Engineer: The target is a bacterial DUF1491 domain-containing protein: MIIELKSEILINAGIRAAERNFTNAYVTKRGDSEAGAIFVKVDTLDGYAKLFTRNLKYDLINENDVVEFVNLYPDKKLQNIDIDKRITKEIQIDSDCWIVEIEDKEGRNPFQNLNC

The starting antibody Fv, numbered sequentially along each chain, is: VH: EVKLVESGGGLVQPGGSLSLSCAASGFIFRAFAMTWVRQPPGKALEWLALIRSKKEGETTEYSASVKGRFTISRDNSQSILYLQMNALRAEDSATYYCTRAYGKSYAMAYWGQGTTLTVSS VL: DIQMTQSPASLSVSVGETVTITCRATKNIKESVAWYQQKQGRSPQLLVYAADLPFDGVPSRFSGSGSGTQFSLRINSLQSEDFGNYYCQHNSPSSSTFGGGTKLEIK

Folding the sequences together gives this model.
């Protein structure tokens, strides 16, 4: 059971997962290395985007050691401007959060199930 | 998964004391503010106390209803949140919940199942 | 101290209807409001924080709105699992106040 999994470790693992999948991923705002909340924007390059955050209900998924990120708007298709408004508001609430931006036409999120 | 488990509730006479604890797991305990909230039977939720993260100095805040009688504290090495309750009154009878703040919004994203205190002669 | 006046105290509605629960603060609290659902015999669950931000896993039929002193929680296309109690809450780094609650009963 992973009891203490630091945010920067998850960020690094997610960037490496994106690199393995040849997916553009950028840390556009650094946060607190230990416990900063993590938001992942996936720009589908058609004016729309998805927004994910870490699912803390599941620190292990499937065969163990899988950290899940969940879509905050699973039944909506939101424009980039709306996702960016949410991100701006999250930063105003918590300046310690991390923002990752990913470009993927199919809306894939390399952070979605991380092996640690 | 984030997990909060309260314990220590029971029956106490007026004027008595009782200590509640909340065992936390599934997150970096020291990095989050923690709170206690109570709910008398059939009544609304009432916030009681907050203790900030280790990084923020573990400073505390109390509602007026319990200030001076209740003390919130934390043991970051064991991941346990405490509530020491003194000078208990009948109106303190309630289910007590341990909660974890959601970042710096202080919204209460995670709740334990609660432990029940009854103050009765 | 900030008080939160929540209304209505109770509602009895049918599945499929849209309901709105309101909460009024005694002072301008900007968007520092959260909404919770509590089903009978269970712990509260966070629905909305910062007035209009949905929490993880909350169905899209729940939406929050408002700023300043007036806040609302709207439930579109009510489902049978939505019955229970709903609470608004003002939260800050130093204090918190819950509204009096709204009991939502499904006909």
């Amino acid at each position: 059971m992973i009891i203490e999994l630091k945010s920067e470790i998850l960020i690094n693992a997610g960037i490496r997962a994106a690199e393995r999948n040849f997916t553009n991923a950028y840390v556009t705002k650094r946060g607190d290395s230990e416990a900063g909340a993590i938001f992942v924007k996936v720009d589908t390059l058609d004016g729309y985007a998805k927004l994910f955050t870490r699912n803390l209900k599941y620190d292990l998924i499937n065969e163990n050691d899988v950290v899940e990120f969940v879509n905050l708007y699973p039944d909506k298709k939101l424009q980039n401007i709306d996702i960016d408004k949410r991100i701006t508001k999250e930063i105003q609430i918590d300046s310690d959060c991390w923002i990752v931006e990913i470009e993927d036409k199919e809306g894939r999120n390399p952070f979605q199930n991380l092996n640690c | 998964e984030v997990k909060l488990v309260e314990s220590g509730g029971g029956l106490v006479q007026p004027g008595g004391s009782l200590s509640l604890s909340c065992a936390a797991s599934g997150f970096i305990f020291r990095a989050f503010a923690m709170t206690w909230v109570r709910q008398p039977p059939g009544k609304a939720l009432e916030w009681l106390a907050l203790i900030r993260s280790k990084k923020e100095g573990e400073t505390t805040e109390y509602s007026a209803s319990v200030k001076g009688r209740f003390t919130i504290s934390r043991d970051n090495s064991q991941s346990i949140l405490y509530l020491q309750m003194n000078a208990l009154r009948a109106e303190d009878s309630a289910t007590y919940y341990c909660t974890r703040a959601y970042g710096k919004s202080y919204a209460m994203a995670y709740w334990g199942q609660g432990t029940t205190l009854t103050v009765s002669s | 101290d900030i008080q939160m006046t929540q209304s209505p105290a109770s509602l009895s509605v049918s599945v499929g209807e849209t309901v709105t629960i309101t909460c009024r603060a005694t002072k301008n609290i900007k968007e520092s409001v959260a909404w919770y659902q509590q089903k009978q015999g269970r712990s509260p669950q966070l629905l909305v924080y910062a007035a209009d931000l949905p929490f993880d896993g909350v169905p899209s039929r729940f939406s929050g709105s408002g700023s300043g002193t007036q806040f609302s929680l709207r439930i579109n296309s009510l489902q049978s699992e939505d019955f229970g109690n709903y609470y608004c809450q003002h939260n800050s780094p130093s204090s918190s106040t819950f509204g009096g609650g709204t009991k939502l009963e499904i006909k």

Analyst: Every structure and binding outcome here is computed, and nothing has been measured.

Engineer: Is heavy-chain R30S/K104N likely to hurt the interaction?

Analyst: Yes, it is predicted to hurt badly. In the parent sequence, heavy-chain R30 forms a salt bridge with target E34, and heavy-chain K104 forms one with target D96 while lying against D94. The variant has no reliable placement on the target. Removing positive charges that face acidic loops is a plausible cause, though neither change is isolated.

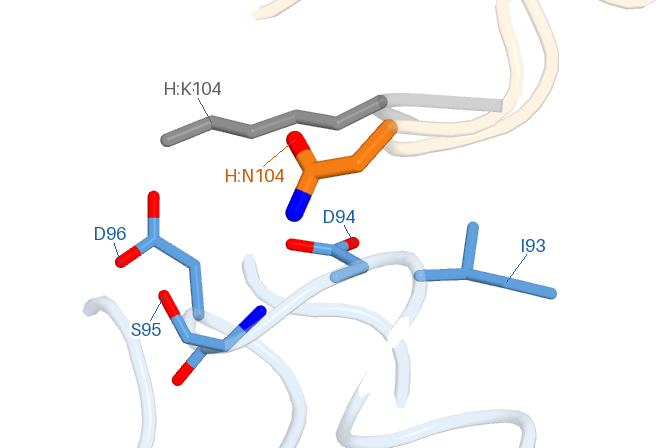
Heavy-chain K104N, laid onto the parent's pose near target D94 and D96, with the old side chain gray, the new one orange and target residues blue. The close-ups each come from a single predicted structure, whose polar contacts are dashed; the text counts only contacts that most of the models share.

Engineer: Verdict on heavy-chain Y110L?

Analyst: Beneficial in the prediction, so this becomes the parent sequence. The tyrosine rests against target L56, whereas the leucine makes no lasting contact. Instead, heavy-chain Y102 and light-chain F55 now meet L56, while light-chain Y49 leaves target I93. The smaller side chain may let those other rings settle around L56.

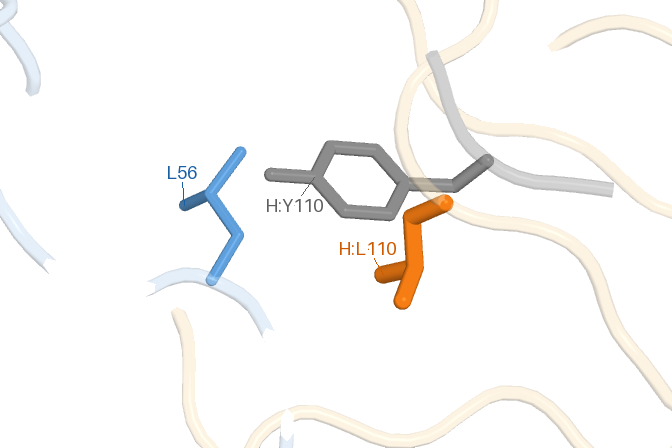
Heavy-chain Y110L beside target L56.

Engineer: Is heavy-chain I28L/R100G/Y102W a gain or a loss for binding?

Analyst: A predicted loss. At heavy-chain 28, leucine keeps target E34 but loses K6. Glycine gives up the arginine's faint contact with target L56, while tryptophan holds L56 and adds F39. Heavy-chain F32 also leaves target A35. The larger ring apparently cannot offset the losses, but the changes cannot be judged separately.

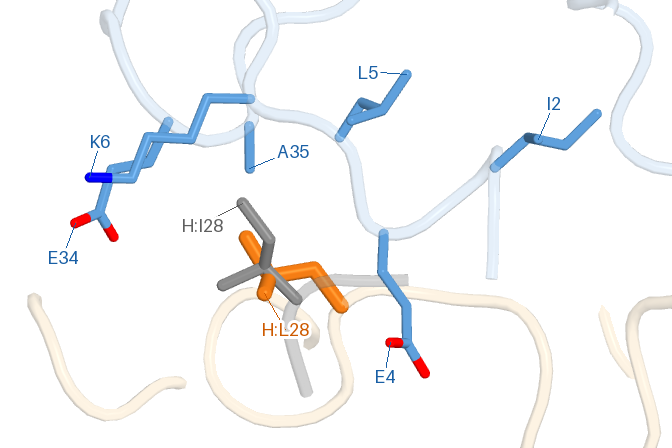
Heavy-chain I28L near target E4, K6 and E34.

Engineer: Predict how heavy-chain F32M/K104Y with light-chain L53W affects complex formation.

Analyst: It is predicted to be strongly disfavoured, with no dependable bound arrangement. In the parent sequence, heavy-chain F32 sits against target A35, heavy-chain K104 pairs with target D96, and light-chain L53 lies along target R86 and K89. Tyrosine cannot replace the lysine's charge, though the other changes could also be responsible.

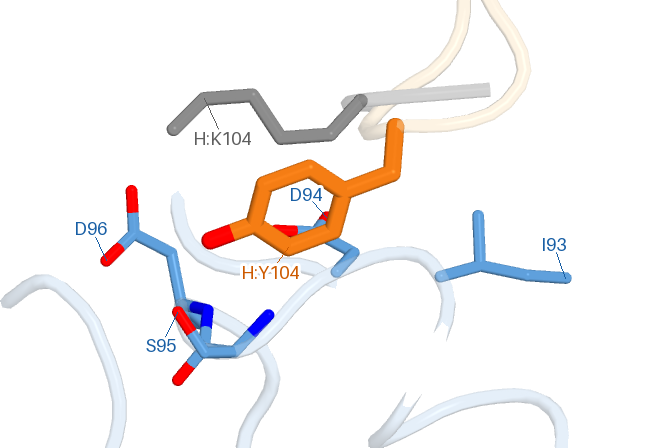
Heavy-chain K104Y, laid onto the parent's pose near target D94 and D96.

Engineer: Does light-chain D56F/N91V weaken the interaction?

Analyst: No, the modelled interaction tightens, and both changes carry forward. The aspartate touches only target V70, while phenylalanine also covers N55 and L56. Light-chain 91 has no stable target contact either way, and light-chain S60 loses its hydrogen bond to target D75. A nonpolar ring between the target's leucine and valine is the likelier source of the gain.

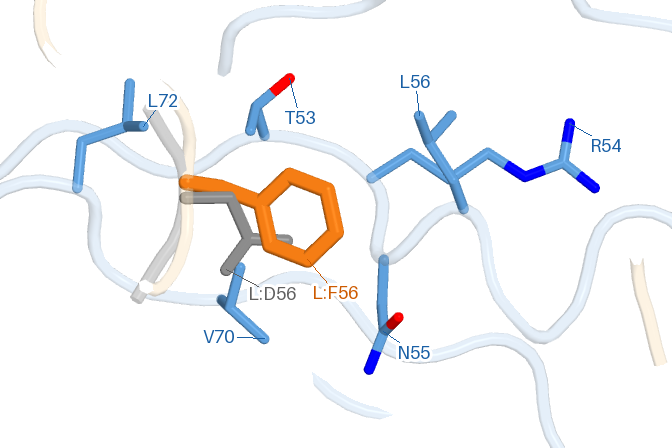
Light-chain D56F near target N55, L56 and V70.

Engineer: Does heavy-chain R100L with light-chain F56R make the binder stickier?

Analyst: No, it is predicted to be less sticky. Heavy-chain 100 loses a salt bridge to target D59, and light-chain F55 leaves target L56. The new arginine keeps the phenylalanine's contacts and adds target T53, and light-chain S60 regains target D75. The cost may come from the missing salt bridge, from placing a charge on a greasy patch, or both.

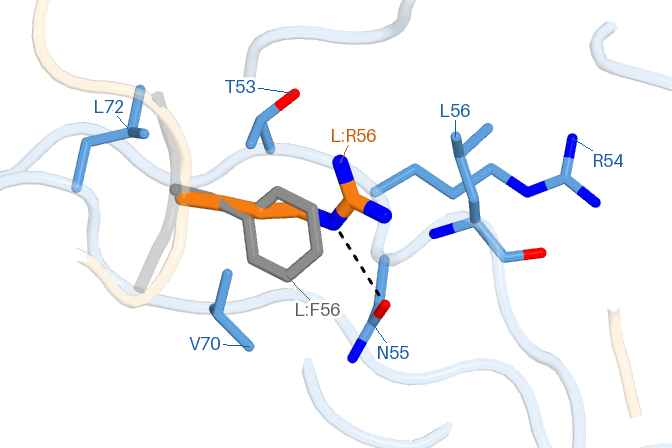
Light-chain F56R near target T53, N55, L56 and V70.

Engineer: Is light-chain P54E likely to hurt binding?

Analyst: No, predicted binding stays about the same, and the parent sequence is kept. Glutamate loses the proline's contact with target Y73, while light-chain F56 picks up target T53. The hydrogen bond to target R86 survives because it comes from the binder's backbone, which may explain the tolerance.

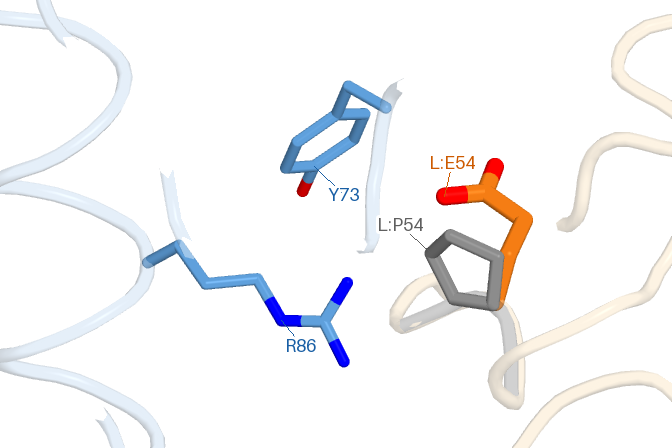
Light-chain P54E near target Y73 and R86.

Engineer: Verdict on heavy-chain I28F with light-chain D52E?

Analyst: Strongly detrimental, by prediction. Phenylalanine touches target E4, K6 and E34 just as isoleucine does. Glutamate keeps the aspartate's salt bridge to target K89 and also packs against that lysine. These contacts do not explain the drop.

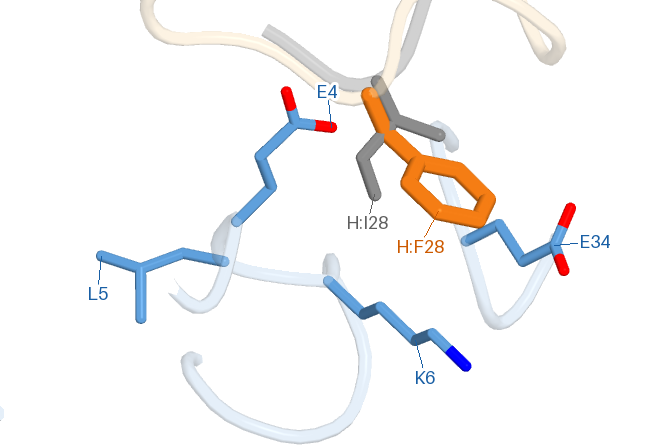
Heavy-chain I28F near target E4, K6 and E34.

Engineer: Is heavy-chain G103N with light-chain L53F/F56M a gain or a loss?

Analyst: A predicted gain, and this variant becomes the parent sequence. Asparagine settles against target D94, which glycine only grazes. Light-chain F53 adds target E90 to R86 and K89, and flexible methionine spans target T53, N55, L56, K57 and V70.

Elsewhere, heavy-chain G26 forms backbone-to-backbone hydrogen bonds with target I3 and E4, and heavy-chain F27 replaces I28 against E4. Light-chain E31 and A50 lose their bonds to target K89. Broader packing and the backbone pairing probably outweigh that, though no single change can be credited.

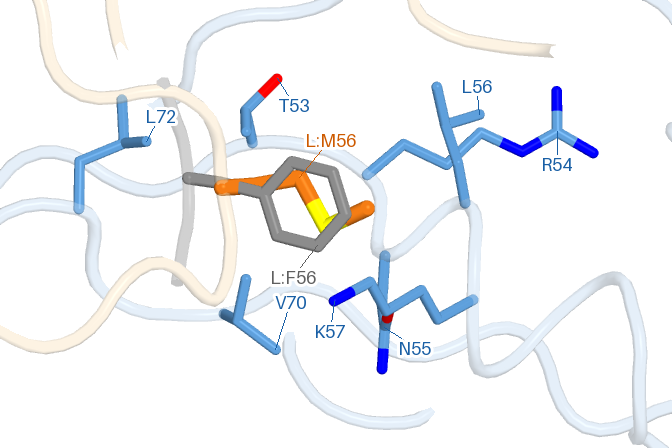
Light-chain F56M near target T53, N55, L56, K57 and V70.

Engineer: Predict the effect of light-chain M56D on complex formation.

Analyst: It is predicted to be heavily disfavoured. Aspartate touches target R54, N55 and L56 and hydrogen-bonds to the backbone of the latter two, but gives up T53, K57 and V70. Heavy-chain G26 and F27 also let go of the target's N-terminus. This lone change shows that methionine is preferred here, probably because hydrogen bonds do not repay lost nonpolar packing and a partly buried charge.

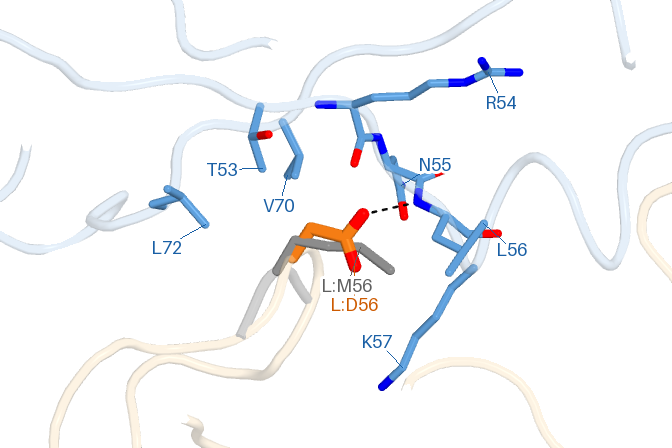
Light-chain M56D near target R54, N55, L56 and V70.

Engineer: Does heavy-chain F32W/N103T with light-chain M56V weaken the interaction?

Analyst: Yes, the computed interaction is much weaker. Tryptophan keeps target A35, but threonine leaves D94 and only brushes D96. Valine touches target T53, V70 and L72 while losing N55, L56 and K57. Heavy-chain K55 also loses its salt bridge to target D96, and heavy-chain R30 approaches the like-charged target K6. Valine may be too short, though the damage could be shared.

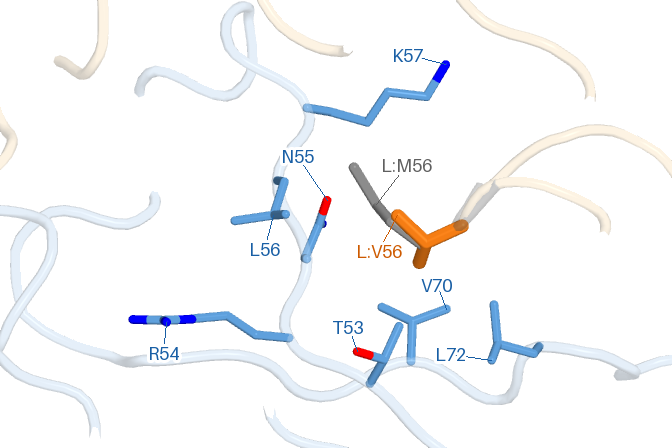
Light-chain M56V near target T53, L56, V70 and L72.

Engineer: Does heavy-chain F32Y/K104E with light-chain E31R make it stickier?

Analyst: No, it is expected to be far less sticky. Tyrosine keeps target A35, but glutamate replaces the salt bridge to target D96 with negative charge beside D94 and D96. Light-chain 31, previously without a steady partner, now brings positive charge near target K89. Heavy-chain G26 and F27 disengage, though heavy-chain I28 and R30 pick up target E4. Repulsion at both sites is a likely explanation.

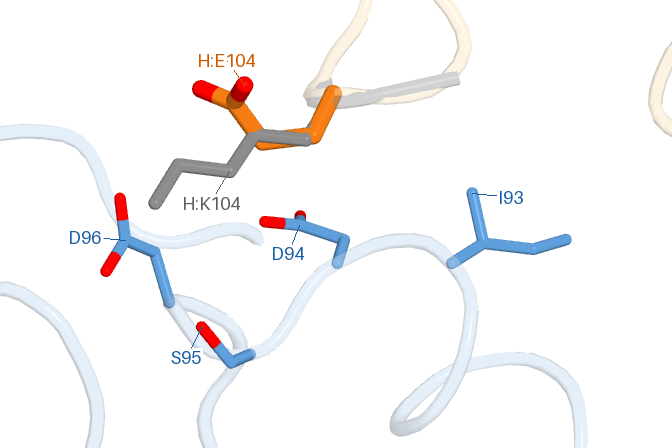
Heavy-chain K104E near target D94 and D96.

Engineer: Is heavy-chain I28L with light-chain E31A/F53Y likely to hurt?

Analyst: Yes, severely in the prediction. Leucine keeps target E34 but loses I2 and K6, heavy-chain G26 and F27 detach, and heavy-chain R30 nears target K6. Light-chain 31 has no regular contact before or after, and tyrosine adds target I93 to the phenylalanine's contacts. The losses cluster around heavy-chain 28, suggesting that isoleucine's shape matters, although that change is not isolated.

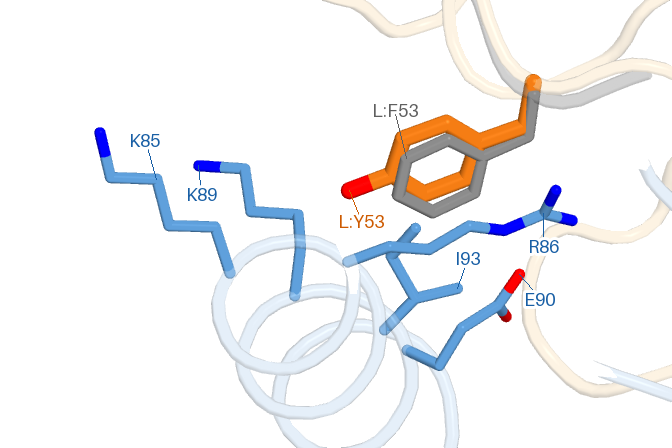
Light-chain F53Y near target R86, K89, E90 and I93.

Engineer: Verdict on heavy-chain R100I with light-chain A50D/F55L?

Analyst: Predicted to be very detrimental, with no credible docking geometry. In the parent sequence, heavy-chain R100 pairs with target E4, light-chain A50 skims target I93, and light-chain F55 rests on target L56. Losing a salt bridge, adding charge near isoleucine and removing a ring could each contribute.

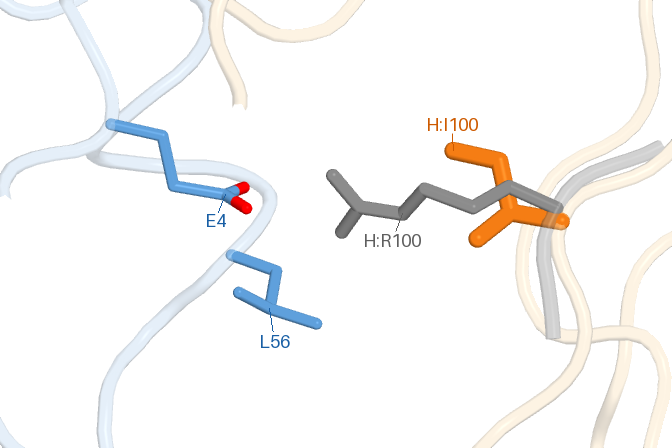
Heavy-chain R100I, laid onto the parent's pose near target E4 and L56.

Engineer: Which design is best overall?

Analyst: The one with heavy-chain G103N/Y110L and light-chain L53F/D56M/N91V. It is predicted to bind far better than the start, with a confidently modelled interface: VH: EVKLVESGGGLVQPGGSLSLSCAASGFIFRAFAMTWVRQPPGKALEWLALIRSKKEGETTEYSASVKGRFTISRDNSQSILYLQMNALRAEDSATYYCTRAYNKSYAMALWGQGTTLTVSS VL: DIQMTQSPASLSVSVGETVTITCRATKNIKESVAWYQQKQGRSPQLLVYAADFPFMGVPSRFSGSGSGTQFSLRINSLQSEDFGNYYCQHVSPSSSTFGGGTKLEIK

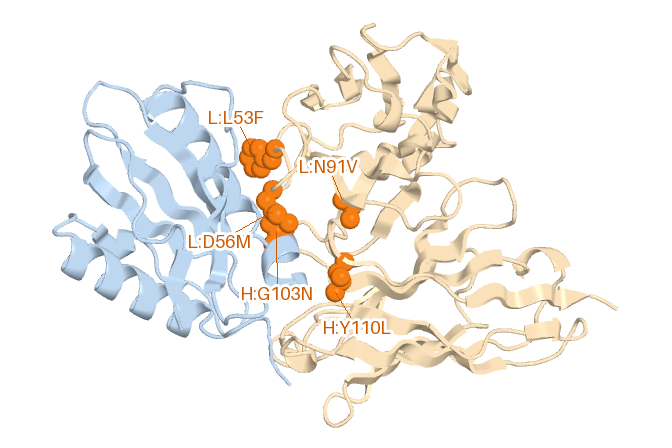
The final complex, with the target pale blue, the binder pale orange and side chains that differ from the start as orange spheres.

Engineer: What does this target want from a binder?

Analyst: The predictions favour nonpolar cover around target L56 and V70: a long, uncharged side chain such as methionine at light-chain 56, with rings at light-chain 55 and heavy-chain 102. Heavy-chain 110 does better as leucine than tyrosine. Along the target's R86–E90 helix, the best design places light-chain F53 and the hydrogen-bonding light-chain Y49.

They also favour positive charge facing the target's acidic residues: heavy-chain R30 at E34, K55 at D32 and D96, R100 at E4, and K104 at D96. Heavy-chain I28 and the backbone of G26 hold the target's N-terminus, while heavy-chain F32 and N103 meet target A35 and D94.

The clearest thing to avoid is aspartate at light-chain 56. Replacing heavy-chain I28, F32, R100 or K104, or putting positive charge near target K89, also accompanies poorer predictions, although always alongside other changes.